The nanobody covered a mostly helical surface of an ANTAR domain-containing protein from Actinomycetes, where small and nonpolar side chains lay among charged ones. Everything said here about binding comes from computed structures, not from measurement.

Target sequence: MNDDDQEFVEHWCMQVGTRAVSGSPLLGLAGLCLGHTARRFGHLSDEALALAQSLAARAEVDPSDVDGRALDGLDDVRSFLHLW

Starting nanobody: QVQLQESGGGLVQAGGSLRLSCAASGSISSNYVWTWYRQAPGKQREWVATMYSFVGGSYASSVEGRFTLSRDNAKNTVYLQMNSLKPEDTAVYYCNLYASGRQYWGQGTQVTVSS

Backbone model:
């Protein structure tokens, strides 16, 4: 995997995670994919990190808005980026 | 350290408008996400709208077309313009900011919409 592959995956996650309607399974999936990206590459862009945190926070507030896969994704981000 | 202050809430008749503000004090990064949540008495807190620094905003279906996010980066402030207000919009509105890997919450501002 090279930097172009990470940029592609992050771009897709960003498009989906900022555009999908509330309740869409794509929101949880986008969060989960960002966690997998962090696991695979060991880093995320600042924008992708902000999105992962935002989706997880929405899932925490209301799971019918964003499903729990966003929380799983953020757990991976925390574990593999060692940010907090 | 960042502190958030909401303002602009109040009592308004159905069909009216309010503009909420959320001002951040302190230094924030250029990569940030502002989110509005609301909580009516006895109800679960719900997502209202999110503004990303790098793309436009997203809105809950219950408010889309009626609420509009905007920002003033010079003032580190985000606004929620609420038009065509309904009694169902009655709630405490909370501002949330994600910046530099940290989350910040405001204390909330009350919006009451009478019929």
């Amino acid at each position: 995997m090279n930097d172009d592959d990470q940029e592609f995956v992050e771009h897709w996650c960003m498009q989906v995670g900022t555009r999908a309607v509330s309740g869409s399974p794509l929101l949880g999936l986008a969060g989960l994919c960002l966690g997998h990206t962090a696991r695979r590459f060991g880093h995320l862009s600042d924008e992708a990190l902000a999105l992962a945190q935002s989706l997880a926070a929405r899932a925490e507030v209301d799971p019918s808005d964003v499903d729990g896969r966003a929380l799983d994704g953020l757990d991976d981000v925390r574990s593999f980026l060692h940010l907090w | 350290q960042v502190q958030l202050q909401e303002s602009g809430g109040g009592l308004v008749q159905a069909g009216g408008s309010l503009r909420l503000s959320c001002a951040a004090s302190g230094s924030i990064s250029s990569n940030y996400v502002w989110t509005w949540y609301r909580q009516a008495p006895g109800k679960q807190r719900e997502w209202v709208a999110t503004m990303y620094s790098f793309v436009g905003g997203s809105y809950a279906s219950s408010v889309e077309g009626r609420f509009t996010l905007s920002r003033d980066n010079a003032k580190n402030t985000v606004y929620l313009q609420m038009n065509s207000l309904k009694p169902e919009d009655t709630a405490v509105y909370y501002c949330n900011l994600y910046a530099s890997g940290r989350q910040y919450w405001g204390q909330g501002t009350q919006v009451t919409v009478s019929s």

Residues are numbered sequentially along each chain, not by an antibody scheme. Initially, the binder's CDR2 lay against target M14, T18, E47 and L51, CDR1 met D46 and A50, and CDR3 met Q53 and A57. Framework residues covered target S22, R58, V61 and D65. Each candidate was made from, and compared with, the incumbent, the best design up to that point.

## Candidate 1: S58R

S58R, in CDR2, was predicted to weaken binding. The serine had formed a hydrogen bond with the backbone of target T18, whereas the arginine variant could not be placed reliably. A long, positive side chain may be a poor fit near target R19. The edit was dropped.

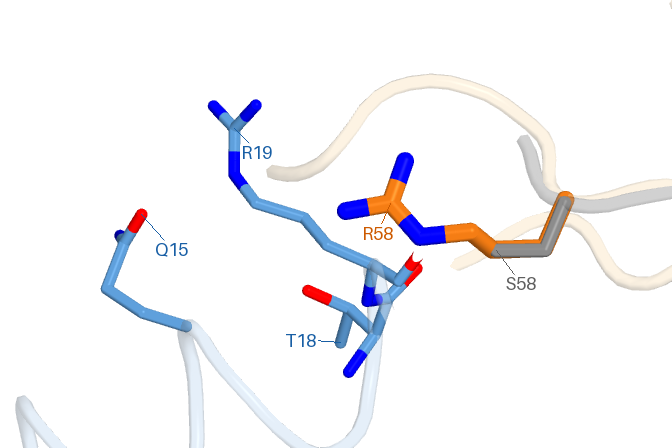
S58R overlaid on the earlier pose near target Q15, T18 and R19, with the old side chain gray, the new one orange and target residues blue. The close-ups each come from a single predicted structure, whose polar contacts are dashed; only those that persist from model to model count as bonds in the text.

## Candidate 2: N31D, Y52V

The modelled interface deteriorated with N31D in CDR1 and Y52V in CDR2. Binder N31 had hydrogen-bonded to target D46, and binder Y52 had rested against T18 and L51. Aspartate could repel D46, and valine lacks the ring's reach, but the pose became uncertain and neither effect was isolated. Both edits were discarded.

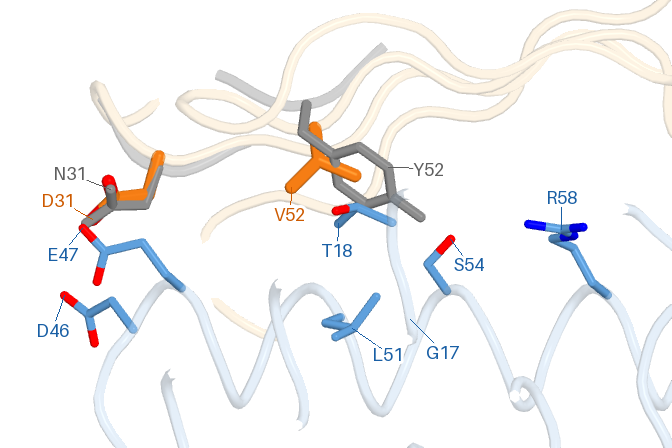
Y52V and N31D superimposed on the earlier pose, with target T18, D46, E47 and L51.

## Candidate 3: V33M

The CDR1 edit V33M was predicted to weaken binding and was not kept. Valine had sat against target A50, and no dependable arrangement emerged with methionine. Since alanine lets a partner come close to the helix, the site may favor a compact side chain over a long, flexible one.

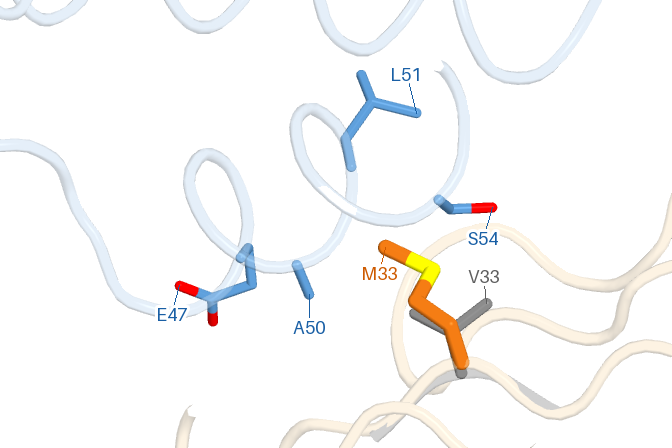
V33M overlaid on the earlier pose beside target E47, A50, L51 and S54.

## Candidate 4: T50F

With T50F in CDR2, the modelled interface deteriorated. The threonine had only grazed target S54 and R58, but that slight contact need not have meant room for a ring. The variant had no well-defined binding position, and threonine stayed.

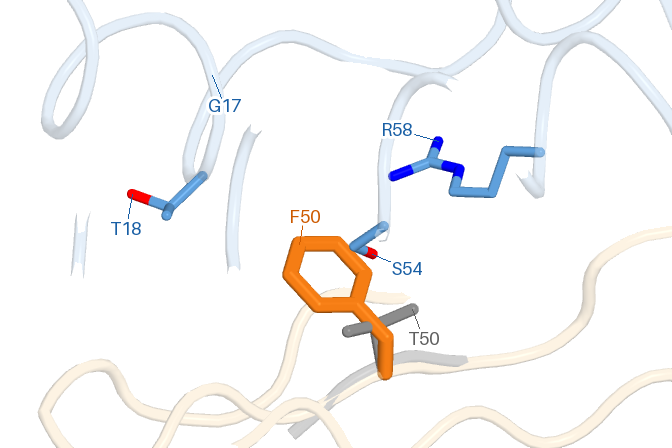
T50F placed on the earlier pose near target G17, T18, S54 and R58.

## Candidate 5: T50W, V55T, Y98T

Combining T50W and V55T in CDR2 with Y98T in CDR3 was predicted to weaken binding. In the incumbent, binder V55 met target T18, and binder Y98 covered Q53 and A57. The new complex was too uncertain to assign contacts. Bulk at position 50 was again a plausible cause, although the other edits could have contributed. None was retained.

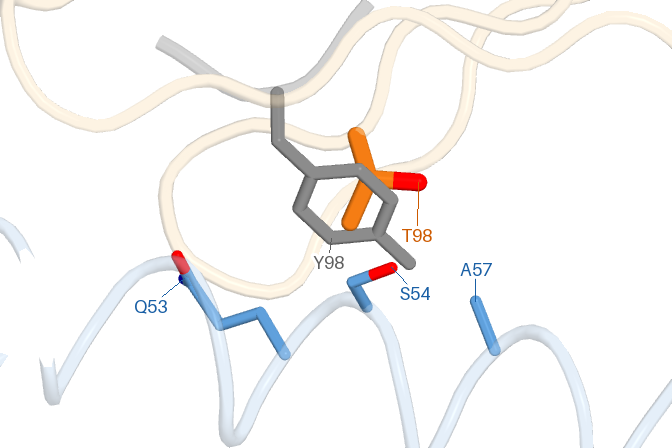
Y98T with target Q53, S54 and A57.

## Candidate 6: T35H, Y52Q, F54H

The modelled interface deteriorated when T35H in CDR1 accompanied Y52Q and F54H in CDR2. Binder T35 had made no consistent contact, while Y52 lay against target T18 and L51, and F54 against M14 and E47. Making both aromatic positions more polar may have cost nonpolar packing, but no trustworthy pose was available to show it. The starting design remained the incumbent.

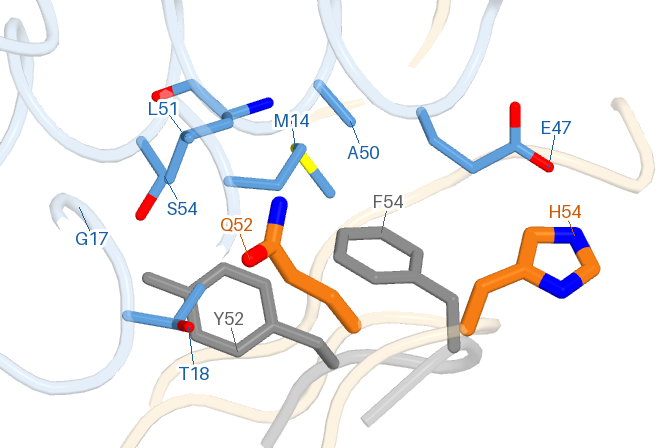
Y52Q and F54H among target M14, T18, E47 and L51.

## Candidate 7: N31S, S100N, G101A

N31S in CDR1, with S100N and G101A in CDR3, was predicted to strengthen binding. Binder S31 still met target D46, though without the asparagine's hydrogen bond. Position 100 made no lasting contact, and position 101 brushed target Q53 both before and after. These contacts did not explain the gain, and no single edit could be credited. All three were carried forward.

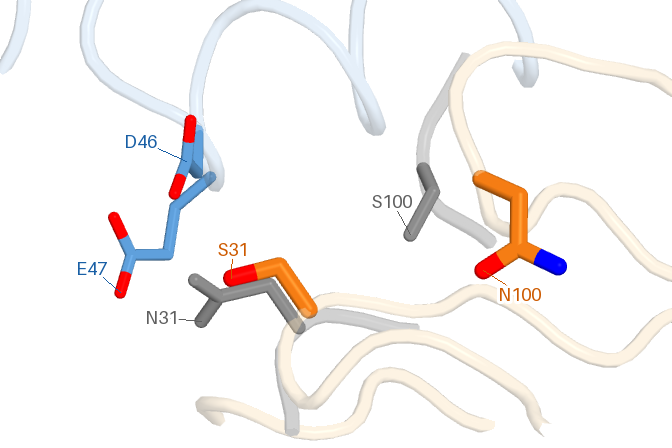
N31S and S100N, shown with target D46 and E47.

## Candidate 8: S58Y

The modelled interface deteriorated sharply with S58Y in CDR2. In the new incumbent, the serine only skimmed target T18 and R58, and with tyrosine the binder found no reliable position. Together with the arginine result, this suggested limited room for large side chains. The edit was rejected.

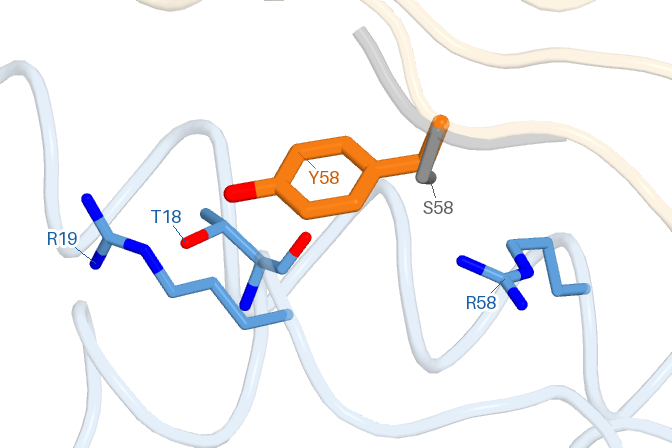
S58Y overlaid on the earlier pose near target T18, R19 and R58.

## Candidate 9: S58N

S58N, at the same CDR2 position, was predicted to strengthen binding. Where serine had made glancing contact, asparagine hydrogen-bonded to the backbone of target T18 and A20, at the passage from helix to loop. Its amide apparently reached these groups without the bulk of arginine or tyrosine. This candidate became the incumbent.

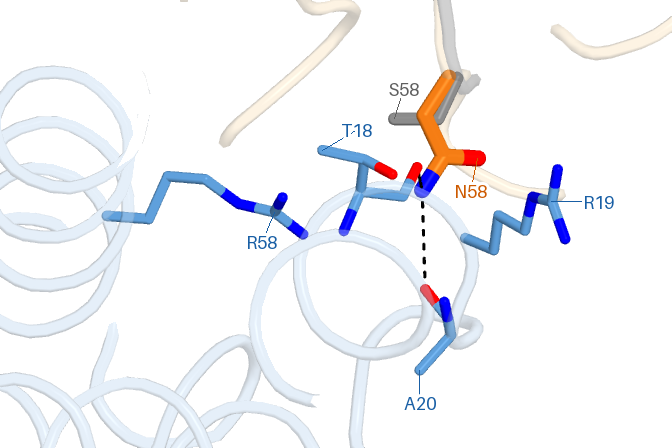
S58N beside target T18, R19, A20 and R58.

## Candidate 10: Y52G

Y52G in CDR2 was predicted to weaken binding greatly. It removed the side chain that had rested on target T18 and L51, and the complex could no longer be modelled with confidence. Lost packing and a more flexible loop were both possible causes. Tyrosine was retained.

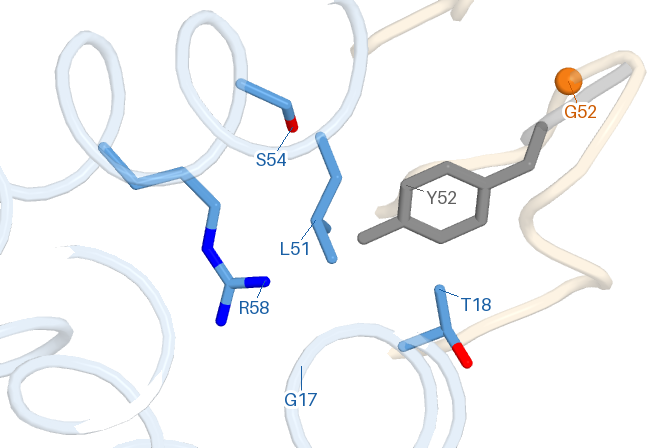
Y52G superimposed on the earlier pose, with target G17, T18, L51, S54 and R58.

## Candidate 11: V33A, T35Q, T50N

With V33A and T35Q in CDR1 and T50N in CDR2, the modelled interface deteriorated markedly. Binder V33 had fitted against target A50 and S54, whereas alanine only grazed S54. Binder Q35 and Y52 gained hydrogen bonds to S54, and N50 kept the threonine's marginal contacts, but framework Y37 lost its packing against target R58. The new polar contacts seemingly failed to repay the lost packing, and the set was dropped.

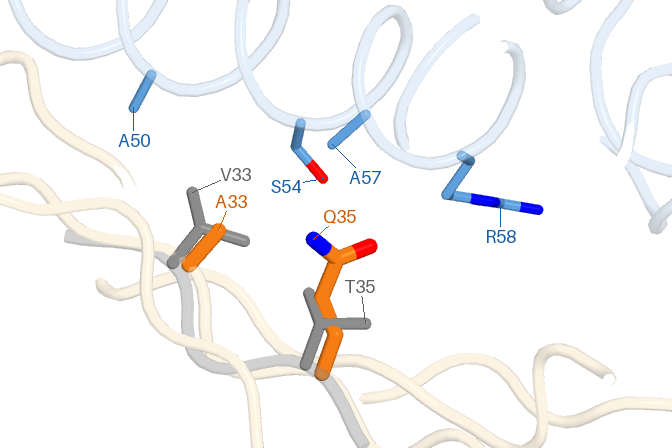
V33A and T35Q facing target A50, S54, A57 and R58.

## Candidate 12: V55A

The modelled interface improved with V55A in CDR2. Alanine preserved the contact with target T18, and neighboring binder F54 gained one with target A50. The smaller side chain may have allowed the loop to settle more closely. The edit joined the incumbent.

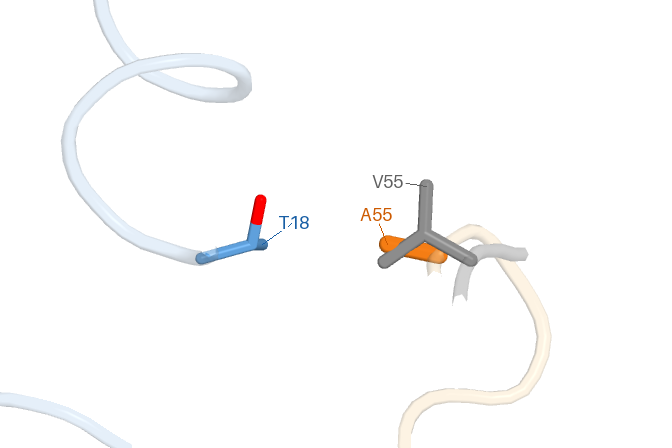
V55A next to target T18.

## Candidate 13: Y52F

Y52F in CDR2 was predicted to weaken binding severely and was discarded. Phenylalanine retained the ring that had met target T18 and L51, yet the variant had no dependable pose. This implicated the tyrosine hydroxyl, although the incumbent's contacts, which showed only packing here, did not explain its role.

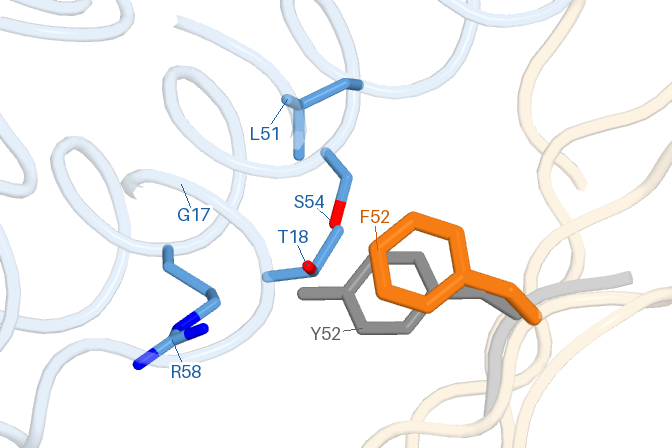
Y52F overlaid on the earlier pose near target G17, T18, L51, S54 and R58.

## Candidate 14: Y52M

The modelled interface deteriorated substantially under Y52M in CDR2. The binder adopted a different pose, with methionine against target V9, C33 and H36 instead of T18 and L51. Nonpolar character alone was apparently insufficient to hold the original arrangement, and the incumbent stood.

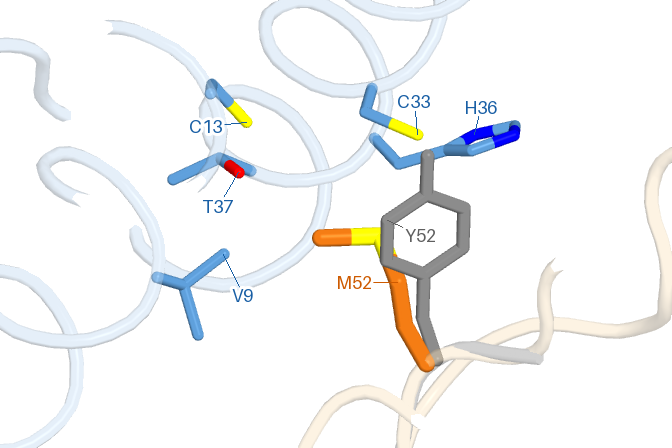
Y52M, with the old binder laid onto the new pose, near target V9, C13, C33, H36 and T37.

## Candidate 15: V33I, Y98V

Together, V33I in CDR1 and Y98V in CDR3 were predicted to strengthen binding. Isoleucine kept the valine's contacts with target A50 and S54 and added L51. Binder V98 kept the contacts that tyrosine had by then made with A50 and Q53, and added S54. Elsewhere, binder S31 gained packing and a hydrogen bond with target E47, while Y52 lost L51 and F54 lost A50.

Compact, branched side chains appeared to suit this helix face, though their separate contributions were unknown. Both edits were carried forward.

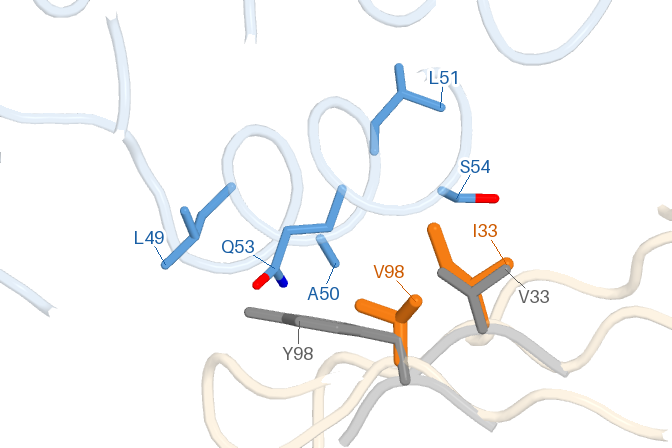
Y98V and V33I against target L49, A50, L51, Q53 and S54.

## Candidate 16: I28L, A99Q, R102G

I28L in CDR1, with A99Q and R102G in CDR3, left predicted binding about the same. Positions 28 and 99 had no regular target contact in either form. Binder R102 had brushed target Q53 and W84, whereas G102 formed a hydrogen bond to Q53 through its backbone. Binder A101 gained packing against W84, but V98 lost S54. These changes may have offset each other, and the edits were not adopted.

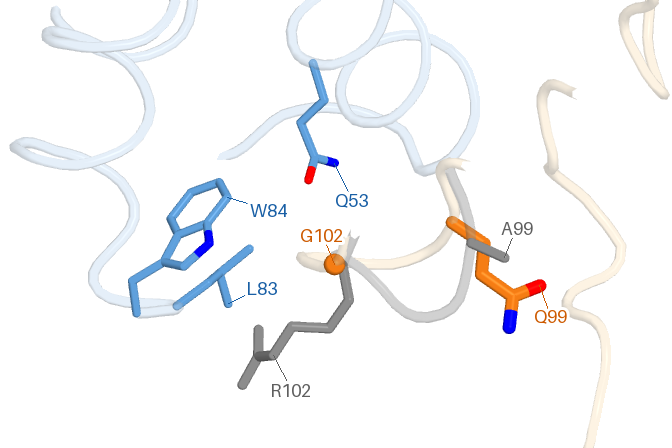
R102G and A99Q near target Q53, L83 and W84.

## Candidate 17: S30K, A99Q, R102G

The modelled interface was of similar quality when S30K in CDR1 accompanied A99Q and R102G. Neither serine nor lysine at position 30 engaged the target consistently. The backbone bond from binder G102 to target Q53, the gain at W84 and the loss at S54 all recurred, pointing to the shared CDR3 edits as their source. The incumbent was kept.

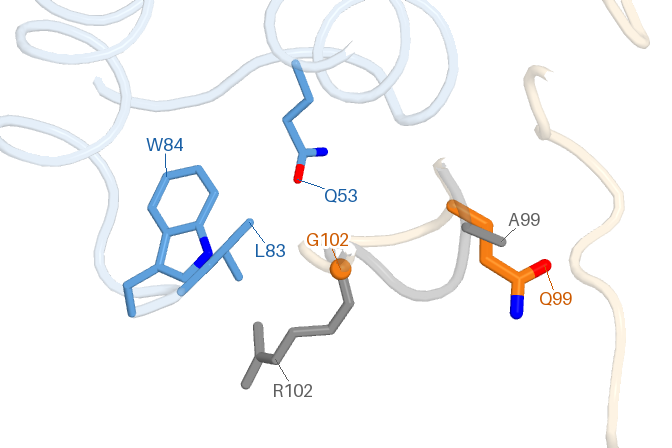
R102G and A99Q in this candidate, with target Q53, L83 and W84.

## Candidate 18: Y32F

Y32F in CDR1 made no appreciable difference to predicted binding and was not retained. Neither ring held a persistent contact with the target, which probably explains why this hydroxyl was dispensable.

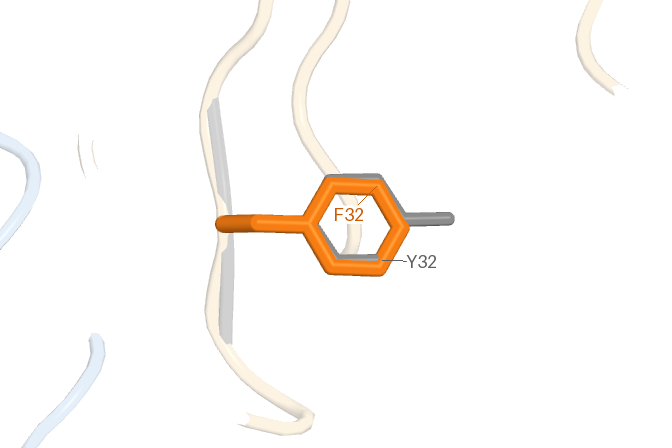
Y32F, with no target residue near enough to be drawn.

## The resulting design

Candidate 15 was the best overall, carrying N31S, V33I, V55A, S58N, Y98V, S100N and G101A. Its interface was modelled with confidence, and it was predicted to bind far better than the starting nanobody.

Final sequence: QVQLQESGGGLVQAGGSLRLSCAASGSISSSYIWTWYRQAPGKQREWVATMYSFAGGNYASSVEGRFTLSRDNAKNTVYLQMNSLKPEDTAVYYCNLVANARQYWGQGTQVTVSS

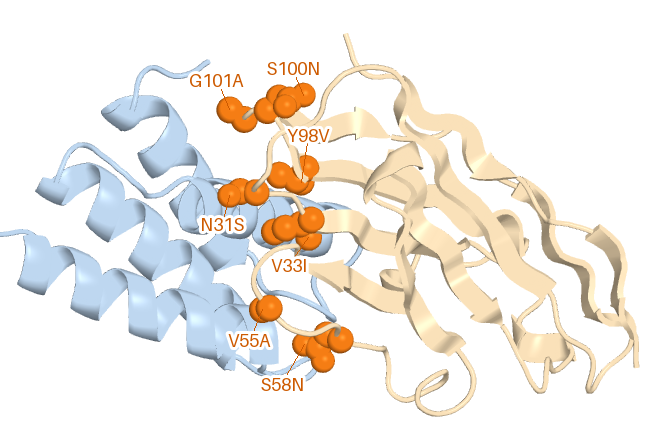
The whole final complex, with the target pale blue, the binder pale orange and side chains that differ from the start as orange spheres.

## What the target wants from a binder

The predictions favored compact, branched nonpolar side chains against the helix bearing target A50, L51, Q53 and S54, supplied as a pair by binder I33 and V98. Near target T18, they favored tyrosine at binder position 52, a small alanine at 55, and asparagine at 58 to hydrogen-bond with the backbone. Binder F54 covered target M14 and E47, and S31 met D46 and hydrogen-bonded to E47, although neither position was tested alone.

The unedited framework completed the modelled interface. Binder Y37, R45 and W105 gathered around target V61, Q44 hydrogen-bonded to D62 and the V61 backbone, and W47 lay against target S22, R58 and D65.

The predictions argued against replacing binder Y52, even with phenylalanine, and against large side chains at 58, bulky rings at 50 and methionine at 33. Extra hydrogen bonds did not guarantee a gain when packing was lost, and the edits tried at binder positions 28, 30, 32, 99 and 102 offered no clear predicted benefit.